# Designing a minibinder against LmbU

The target is LmbU from Micromonospora.

Target sequence: MSFEHWERTGAQLSGIVDSSSWCLGDWLVYGKEQYADRYRHVVQAVGLDYQTLRNYAWVAGRFPLARRRSGLSFQHHAEVAAMSPDEQDRWLDEAETQIWSVKQLRAAIKATRSDRTTETIRTALMPRIPIPDRRLTRWRQAAHQSSVELDQWIVSTLDRAAAETLDKTTHDETE

Starting binder sequence: SWEEEFIKLMKSGDEEELEKLIERRLEEKMEKLKEAIKNGASEEIIDKLIKIIRILTIMLKLLYKFRNSQ

Backbone model:
Amino acid sequence: MSFEHWERTGAQLSGIVDSSSWCLGDWLVYGKEQYADRYRHVVQAVGLDYQTLRNYAWVAGRFPLARRRSGLSFQHHAEVAAMSPDEQDRWLDEAETQIWSVKQLRAAIKATRSDRTTETIRTALMPRIPIPDRRLTRWRQAAHQSSVELDQWIVSTLDRAAAETLDKTTHDETE
Amino acid sequence: SWEEEFIKLMKSGDEEELEKLIERRLEEKMEKLKEAIKNGASEEIIDKLIKIIRILTIMLKLLYKFRNSQ
Repeated sequence: MSFEHWERTGAQLSGIVDSSSWCLGDWLVYGKEQYADRYRHVVQAVGLDYQTLRNYAWVAGRFPLARRRSGLSFQHHAEVAAMSPDEQDRWLDEAETQIWSVKQLRAAIKATRSDRTTETIRTALMPRIPIPDRRLTRWRQAAHQSSVELDQWIVSTLDRAAAETLDKTTHDETE
Repeated sequence: SWEEEFIKLMKSGDEEELEKLIERRLEEKMEKLKEAIKNGASEEIIDKLIKIIRILTIMLKLLYKFRNSQ
């Protein structure tokens, strides 16, 4: 199998996973609206993973067809389904612009929620930067020696470098 | 497309045709899964086929329960 064939097959299958997820969600929402008394009884009797069924129905109910982003997966939408429509659109716009994976979107949301600070630091993910394996290994070793996670080591290192640069500029102005 | 036909049948309430539509796709994906395993397809391709099959199976279980609850 050629790489191009493999890549195309994977993309097609991912599209089918997403469209099937939307179809299941839409079907559950439709059943809830059309057969309310029977719907609840049937869903409870099926005995499936409750969180799985709830997630499909809930996500589909939160996103009218016109607000679904064809360039993002069902799970991207699931990550923001609890938010207001304006917040949903803001996060999905950013995910489209930055070409975020679901994991990257989730991390960005988590960072904002953890800070929640009133000064809410506008959070952006770093661009995807290809790093040679050798260099990344060295960074992992440095983080390990400092007893911090790689992500935290990278951020603190960049913060330190930025502070030095900005302090140098400020000191030059006063001198 | 399969998705357009699914929504159409769902809204029309034609449960028998909806069941046939889902069953045909499930059989197709099951056969593709068998071939993928036999031919040593990547774990990624196999996992995606399994996800599709799981969703179709859930749909059939729900449809079956709706029919039996009438």

All structures and binding effects here are computed estimates, and none has been tested by experiment.

## The binder's loop and the ends of helix 3

What is the predicted effect of the binder mutations S42P and E44Y?

Prediction: Favourable; binding improves. In the binder's loop, S42 hydrogen-bonds to target W6, whereas proline rests against that tryptophan. Nearby in helix 3, E44 hardly reaches target W6, but tyrosine hydrogen-bonds to its backbone. Binder A41 also meets the tryptophan, while binder K48 trades a backbone hydrogen bond to target G10 for packing. A snugger fit around the indole ring may explain the gain. This candidate becomes the parent sequence, the base for further mutations.

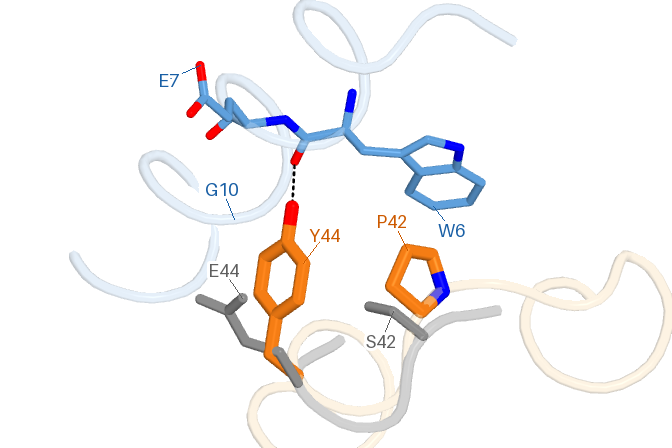
Binder mutations S42P and E44Y near target W6, E7 and G10, with old side chains gray, new ones orange and target residues blue. In every panel, a dashed line is a polar contact in that particular model; some don't hold up in repeat predictions, and the text doesn't count them.

Is the candidate with A41V and F66M worth synthesizing for tighter binding?

Prediction: No, it probably binds far worse. In the parent sequence, loop residue A41 touches target W6, while F66, late in helix 3, lies against target R38 and V42 and makes a backbone hydrogen bond to R38. The candidate has no reliable modelled pose. Valine may crowd the loop, or flexible methionine may be a poor substitute for a flat ring. Neither is kept.

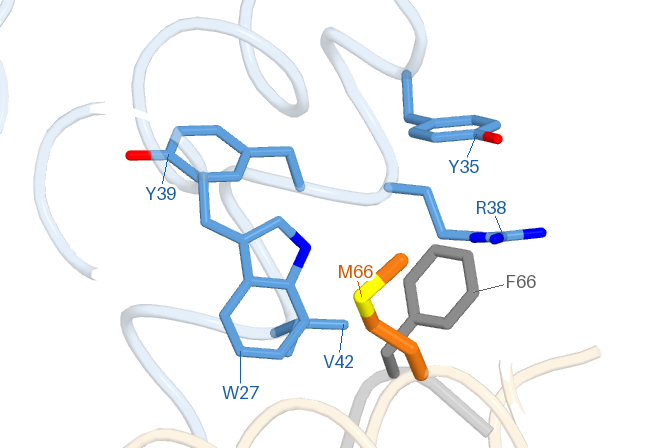
Binder mutation F66M with target W27, Y35, R38, Y39 and V42.

## Helices 1 and 2 and the first half of helix 3

Would a candidate with E3A, K11G and L18D bind less well than the parent sequence?

Prediction: Yes, much less well. In binder helix 1, E3 hydrogen-bonds to target S19 and touches C23, and K11 contacts target Y30. In helix 2, L18 leans on target W27. No convincing complex emerges after the mutations. Two side chains are cut short, glycine can destabilize a helix, and aspartate puts charge beside an aromatic surface, so any of the three could contribute. All are dropped.

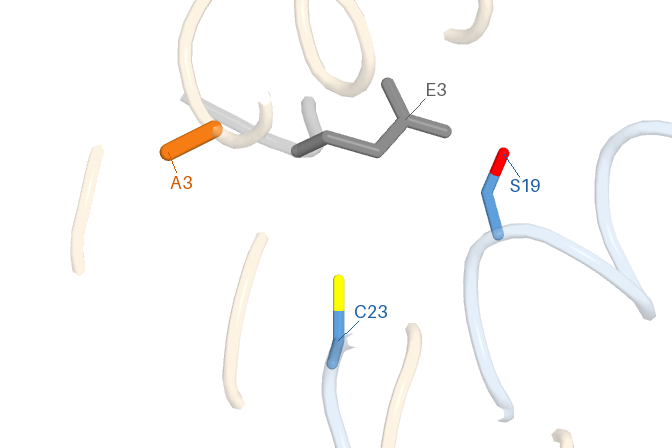
Binder mutation E3A beside target S19 and C23.

Do E3R and I52L together favour binding or disfavour it?

Prediction: They disfavour it. Arginine at binder position 3 still touches target C23, but loses the hydrogen bond to S19 and approaches target R68, a like charge. In helix 3, I52 spans target L13, I16 and V17, whereas leucine reaches only I16. Repulsion and poorer hydrophobic coverage are both plausible causes, and the parent sequence stands.

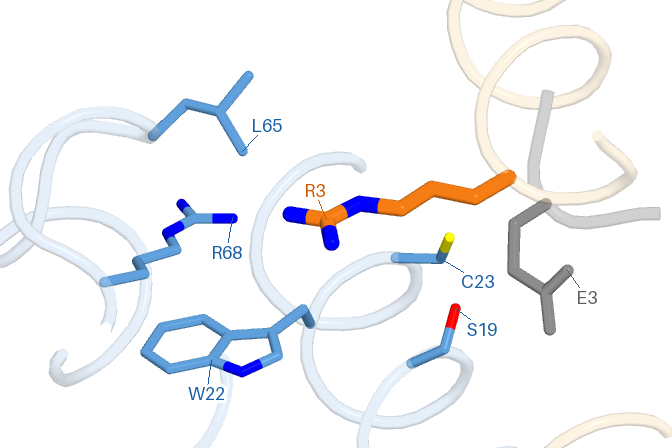
Binder mutation E3R with target S19, C23 and R68.

If we make P42S, K48L and R54K, do we lose affinity?

Prediction: Yes, affinity falls. Serine in the binder's loop scarcely touches target W6, and binder A41, Y44 and I45 lose their hold on it too. In helix 3, L48 retains target L13 but gives up lysine's contacts with G10 and S14. Position 54 goes from grazing target D49 to no consistent contact. The retreat from the tryptophan suggests that proline helps organize this corner. The candidate is set aside.

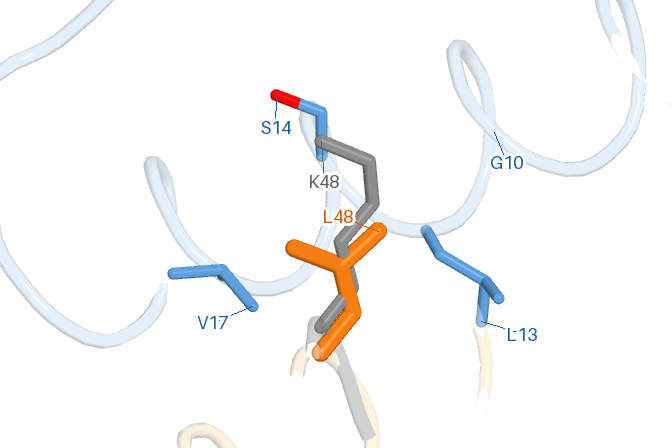
Binder mutation K48L with target G10, L13, S14 and V17.

How is binding expected to respond to K48L with K51E?

Prediction: Favourably; binding improves. With P42 in place, binder L48 covers target G10 and L13, though lysine's hydrogen bond to S14 is gone. A helical turn away, E51 touches target V17 just as K51 does, and binder K61 gains contact with target V46. Leucine may suit this nonpolar patch, but its effect cannot be separated from the charge reversal. The previous candidate's loss therefore probably involves its other mutations. This pair joins the parent sequence.

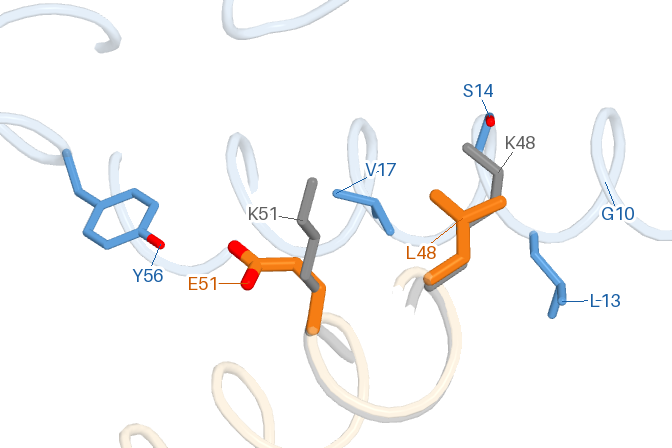
Binder mutations K48L and K51E near target G10, L13, S14 and V17.

## Along helix 3 and around target W27

Is a candidate carrying I45Y and L62M worth making for tighter binding?

Prediction: No, it probably binds far worse. Early in helix 3, I45 contacts target W6, T9 and L13. Tyrosine loses the tryptophan, as does binder A41, although Y44 now lies against it. Farther along, methionine keeps L62's contacts with target W27 and V46 and adds L28 and V42. The bulky tyrosine may disturb the fit at target W6, or methionine may fit less well despite its reach. Both are discarded.

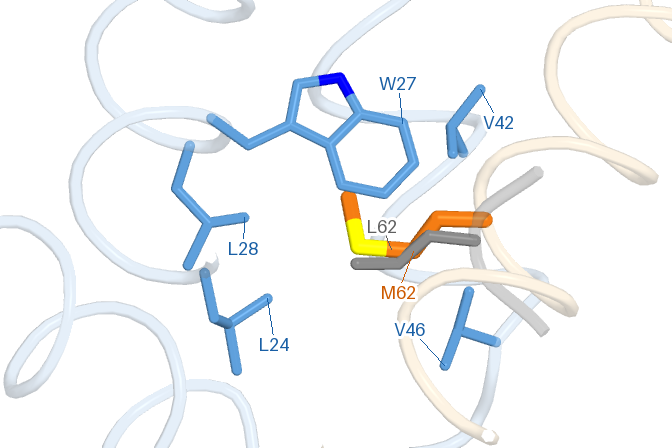
Binder mutation L62M with target W27, L28, V42 and V46.

Would F6W, K61E and L62F leave the binder weaker than the parent sequence?

Prediction: Yes, far weaker. In binder helix 1, F6 bridges target C23 and W27, but tryptophan retains only C23. In helix 3, glutamate loses K61's packing and hydrogen bond to the backbone of target V46. F62 keeps target W27 and reaches L28, Y39, V42 and V43, but leaves V46. Binder L18 also parts from target W27, and binder E3 loses its bond to target S19. The larger rings may push neighbouring contacts apart. None is retained.

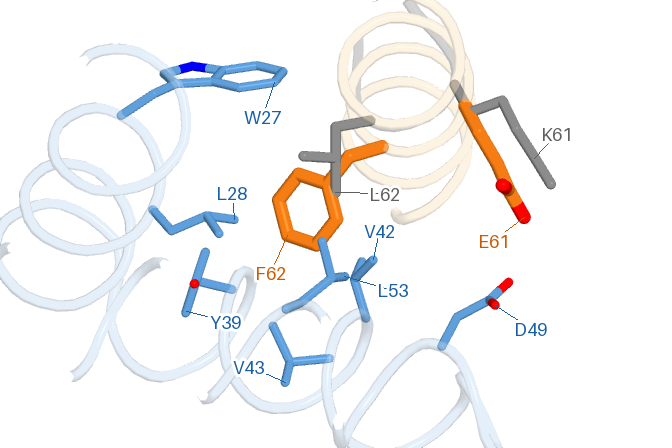
Binder mutations L62F and K61E with target W27, L28, Y39, V42 and V43.

Does the pair P42Q and F66A help binding or hinder it?

Prediction: It hinders binding severely. In the parent sequence, loop residue P42 sits against target W6, while F66 contacts target Y35 and V42 and bonds through the backbone to R38. The candidate cannot be placed with confidence. Glutamine gives up proline's rigidity and alanine removes a large hydrophobic ring, which may loosen both ends of helix 3. The parent sequence is unchanged.

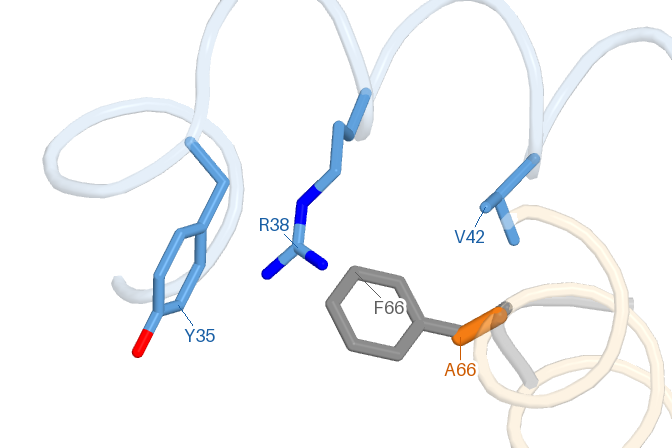
Binder mutation F66A beside target Y35, R38 and V42.

With K65A and R67I, do we give up affinity?

Prediction: No, we gain it. Both sit near the end of binder helix 3. K65 touches target A45, while alanine only brushes target V42 and V46. Neither residue at position 67 has a lasting target contact, so the contacts do not explain the gain. Removing positive charge or changing the helix's stability might matter. Both mutations are carried forward.

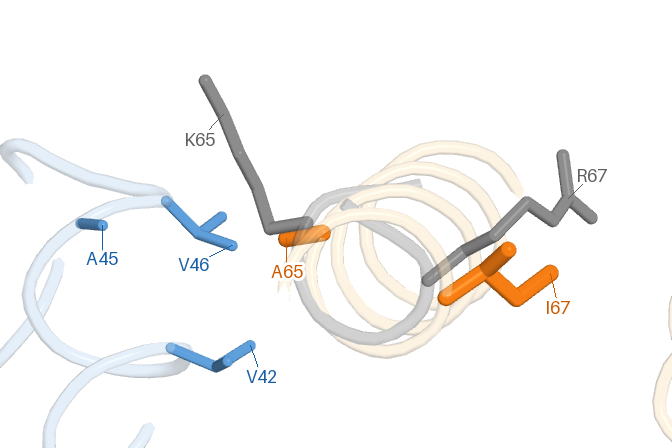
Binder mutations K65A and R67I near target V42, A45 and V46.

What effect are M59I, L63I and Q70S predicted to have?

Prediction: A favourable one. In helix 3, M59 reaches target S20, C23, L24 and W27, whereas isoleucine touches only C23 and L24. I63 keeps leucine's contact with target W27, and the terminal residue 70 stays marginal to target R38. Meanwhile binder W2 settles against target S19 and S20, hydrogen-bonding to S19, and binder K11 loses its backbone bond to target Y30. The shorter isoleucine may make room for W2, although no candidate isolates that effect. All three enter the parent sequence.

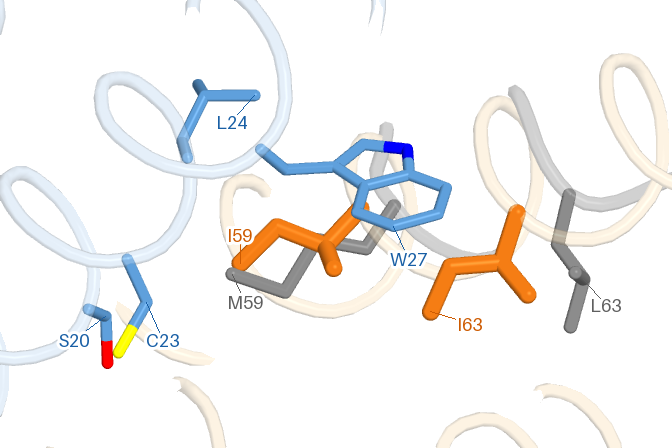
Binder mutations M59I and L63I with target S20, C23, L24 and W27.

## The face around target I16, S20 and Y30

For tighter binding, is it worth synthesizing the candidate with L18S, I52L and L56M?

Prediction: No, it probably binds far worse. Serine in helix 2 loses L18's contact with target W27. In helix 3, L52 keeps target I16 and V17 but again misses L13, and methionine loses L56's faint contact with target S20. Binder W2 also pulls away from target S19 and C23. A new salt bridge from binder E15 to target R38 apparently cannot offset these losses. The mutations are dropped.

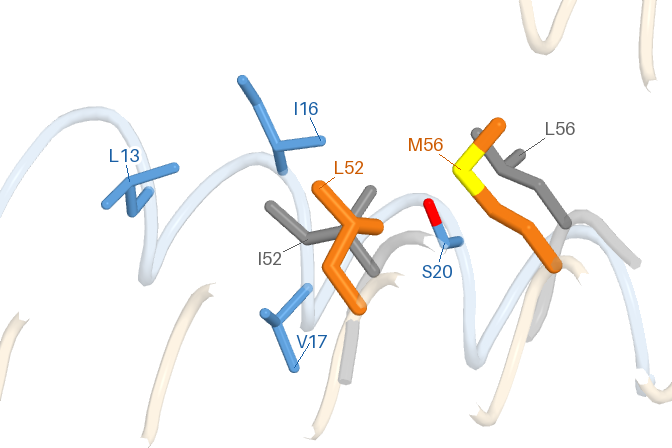
Binder mutations I52L and L56M with target L13, I16, V17 and S20.

Would the candidate with I59A and F66L bind more weakly than the parent sequence?

Prediction: Yes, more weakly. In helix 3, alanine gives up I59's packing on target C23 and L24, only skimming L24 and W27. F66 lies among target W27, G31, Y35, Y39 and V42; leucine keeps Y35 and V42 and shifts toward R38. Binder W2 loses target S19 and S20, though binder K11 and E15 gain polar contacts. The smaller side chains probably underfill their sites, and neither is adopted.

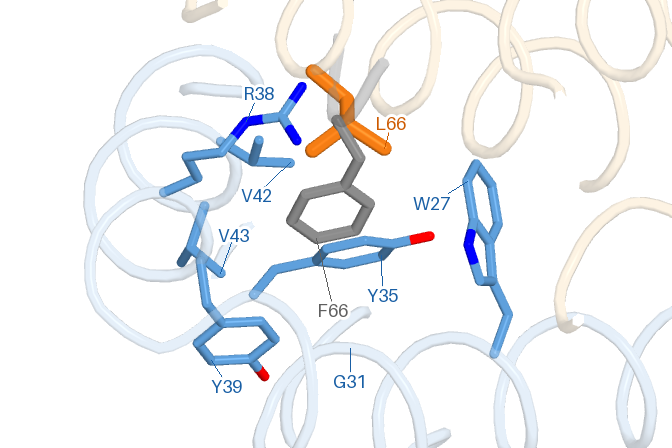
Binder mutation F66L with target W27, G31, Y35, R38, Y39 and V42.

Do K11Y and K32R work for binding or against it?

Prediction: Neither, it seems. In helix 1, tyrosine rests on target Y30, which K11 now hardly touches. In helix 2, arginine hydrogen-bonds to target Q12, where K32 has no stable contact. These additions may be too peripheral to pay, since exposed hydrogen bonds compete with water. The parent sequence stays.

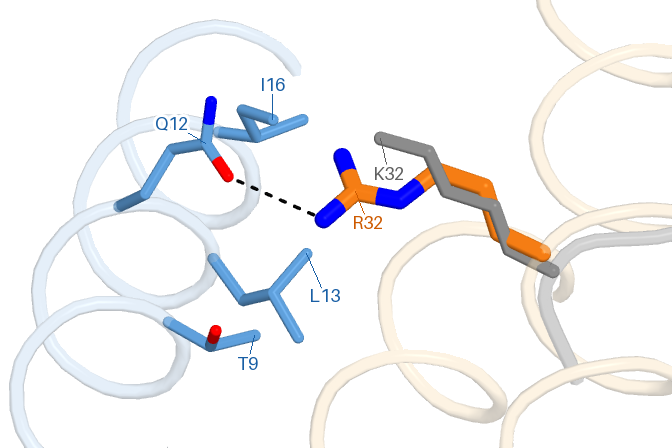
Binder mutation K32R near target T9, Q12, L13 and I16.

If we introduce W2S and F6V, is affinity lost?

Prediction: Yes, it falls sharply. In helix 1, serine loses W2's hydrogen bond to target S19 and its packing against S19, S20 and C23. Valine keeps F6's contact with target C23 but not W27. Binder M10 and E15 also lose hydrogen bonds to target Y30 and Y35, respectively. Removing both rings probably leaves this helix poorly seated, so the candidate is not kept.

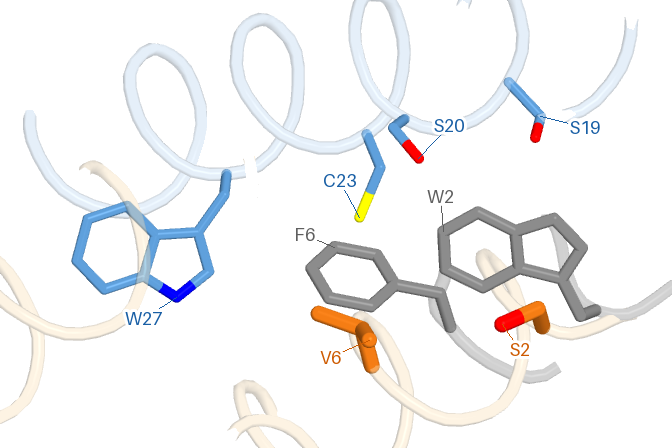
Binder mutations W2S and F6V with target S19, S20, C23 and W27.

## What LmbU wants from a binder

The best design carries S42P, E44Y, K48L, K51E, M59I, L63I, K65A, R67I and Q70S. It has a confidently modelled interface and is predicted to bind far better than the starting binder.

Final binder sequence: SWEEEFIKLMKSGDEEELEKLIERRLEEKMEKLKEAIKNGAPEYIIDLLIEIIRILTIILKLIYAFINSS

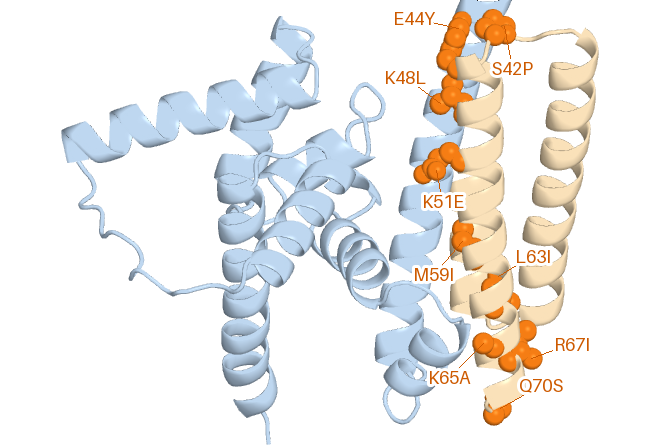
The final complex, with the target pale blue, the binder pale orange and side chains that differ from the start as orange spheres.

The predictions favor a long, closely fitted hydrophobic interface, though grouped mutations leave each position's role an inference. Around target W6, they favor small A41, rigid P42, branched I45 and a Y44 that can hydrogen-bond to the target backbone. Target L13, I16 and V17 suit the binder's aliphatic L48, L49 and I52, and target L24 suits I55, I58 and I59.

Target W27 is the hub, surrounded by binder F6, M10, L18, L62, I63 and F66. Aromatic residues are favored on either side: binder W2 against target S19, S20 and C23, and binder F66 among target Y35, Y39 and V42.

The predictions argue against shrinking these anchors, replacing P42, swapping I52 for leucine, putting polar residues at binder position 18, or placing positive charge at binder position 3 near target R68. Larger side chains at binder positions 6, 41, 45 and 62 appear only in candidates predicted to bind far worse, so preserving the fit seems to matter more than adding contacts.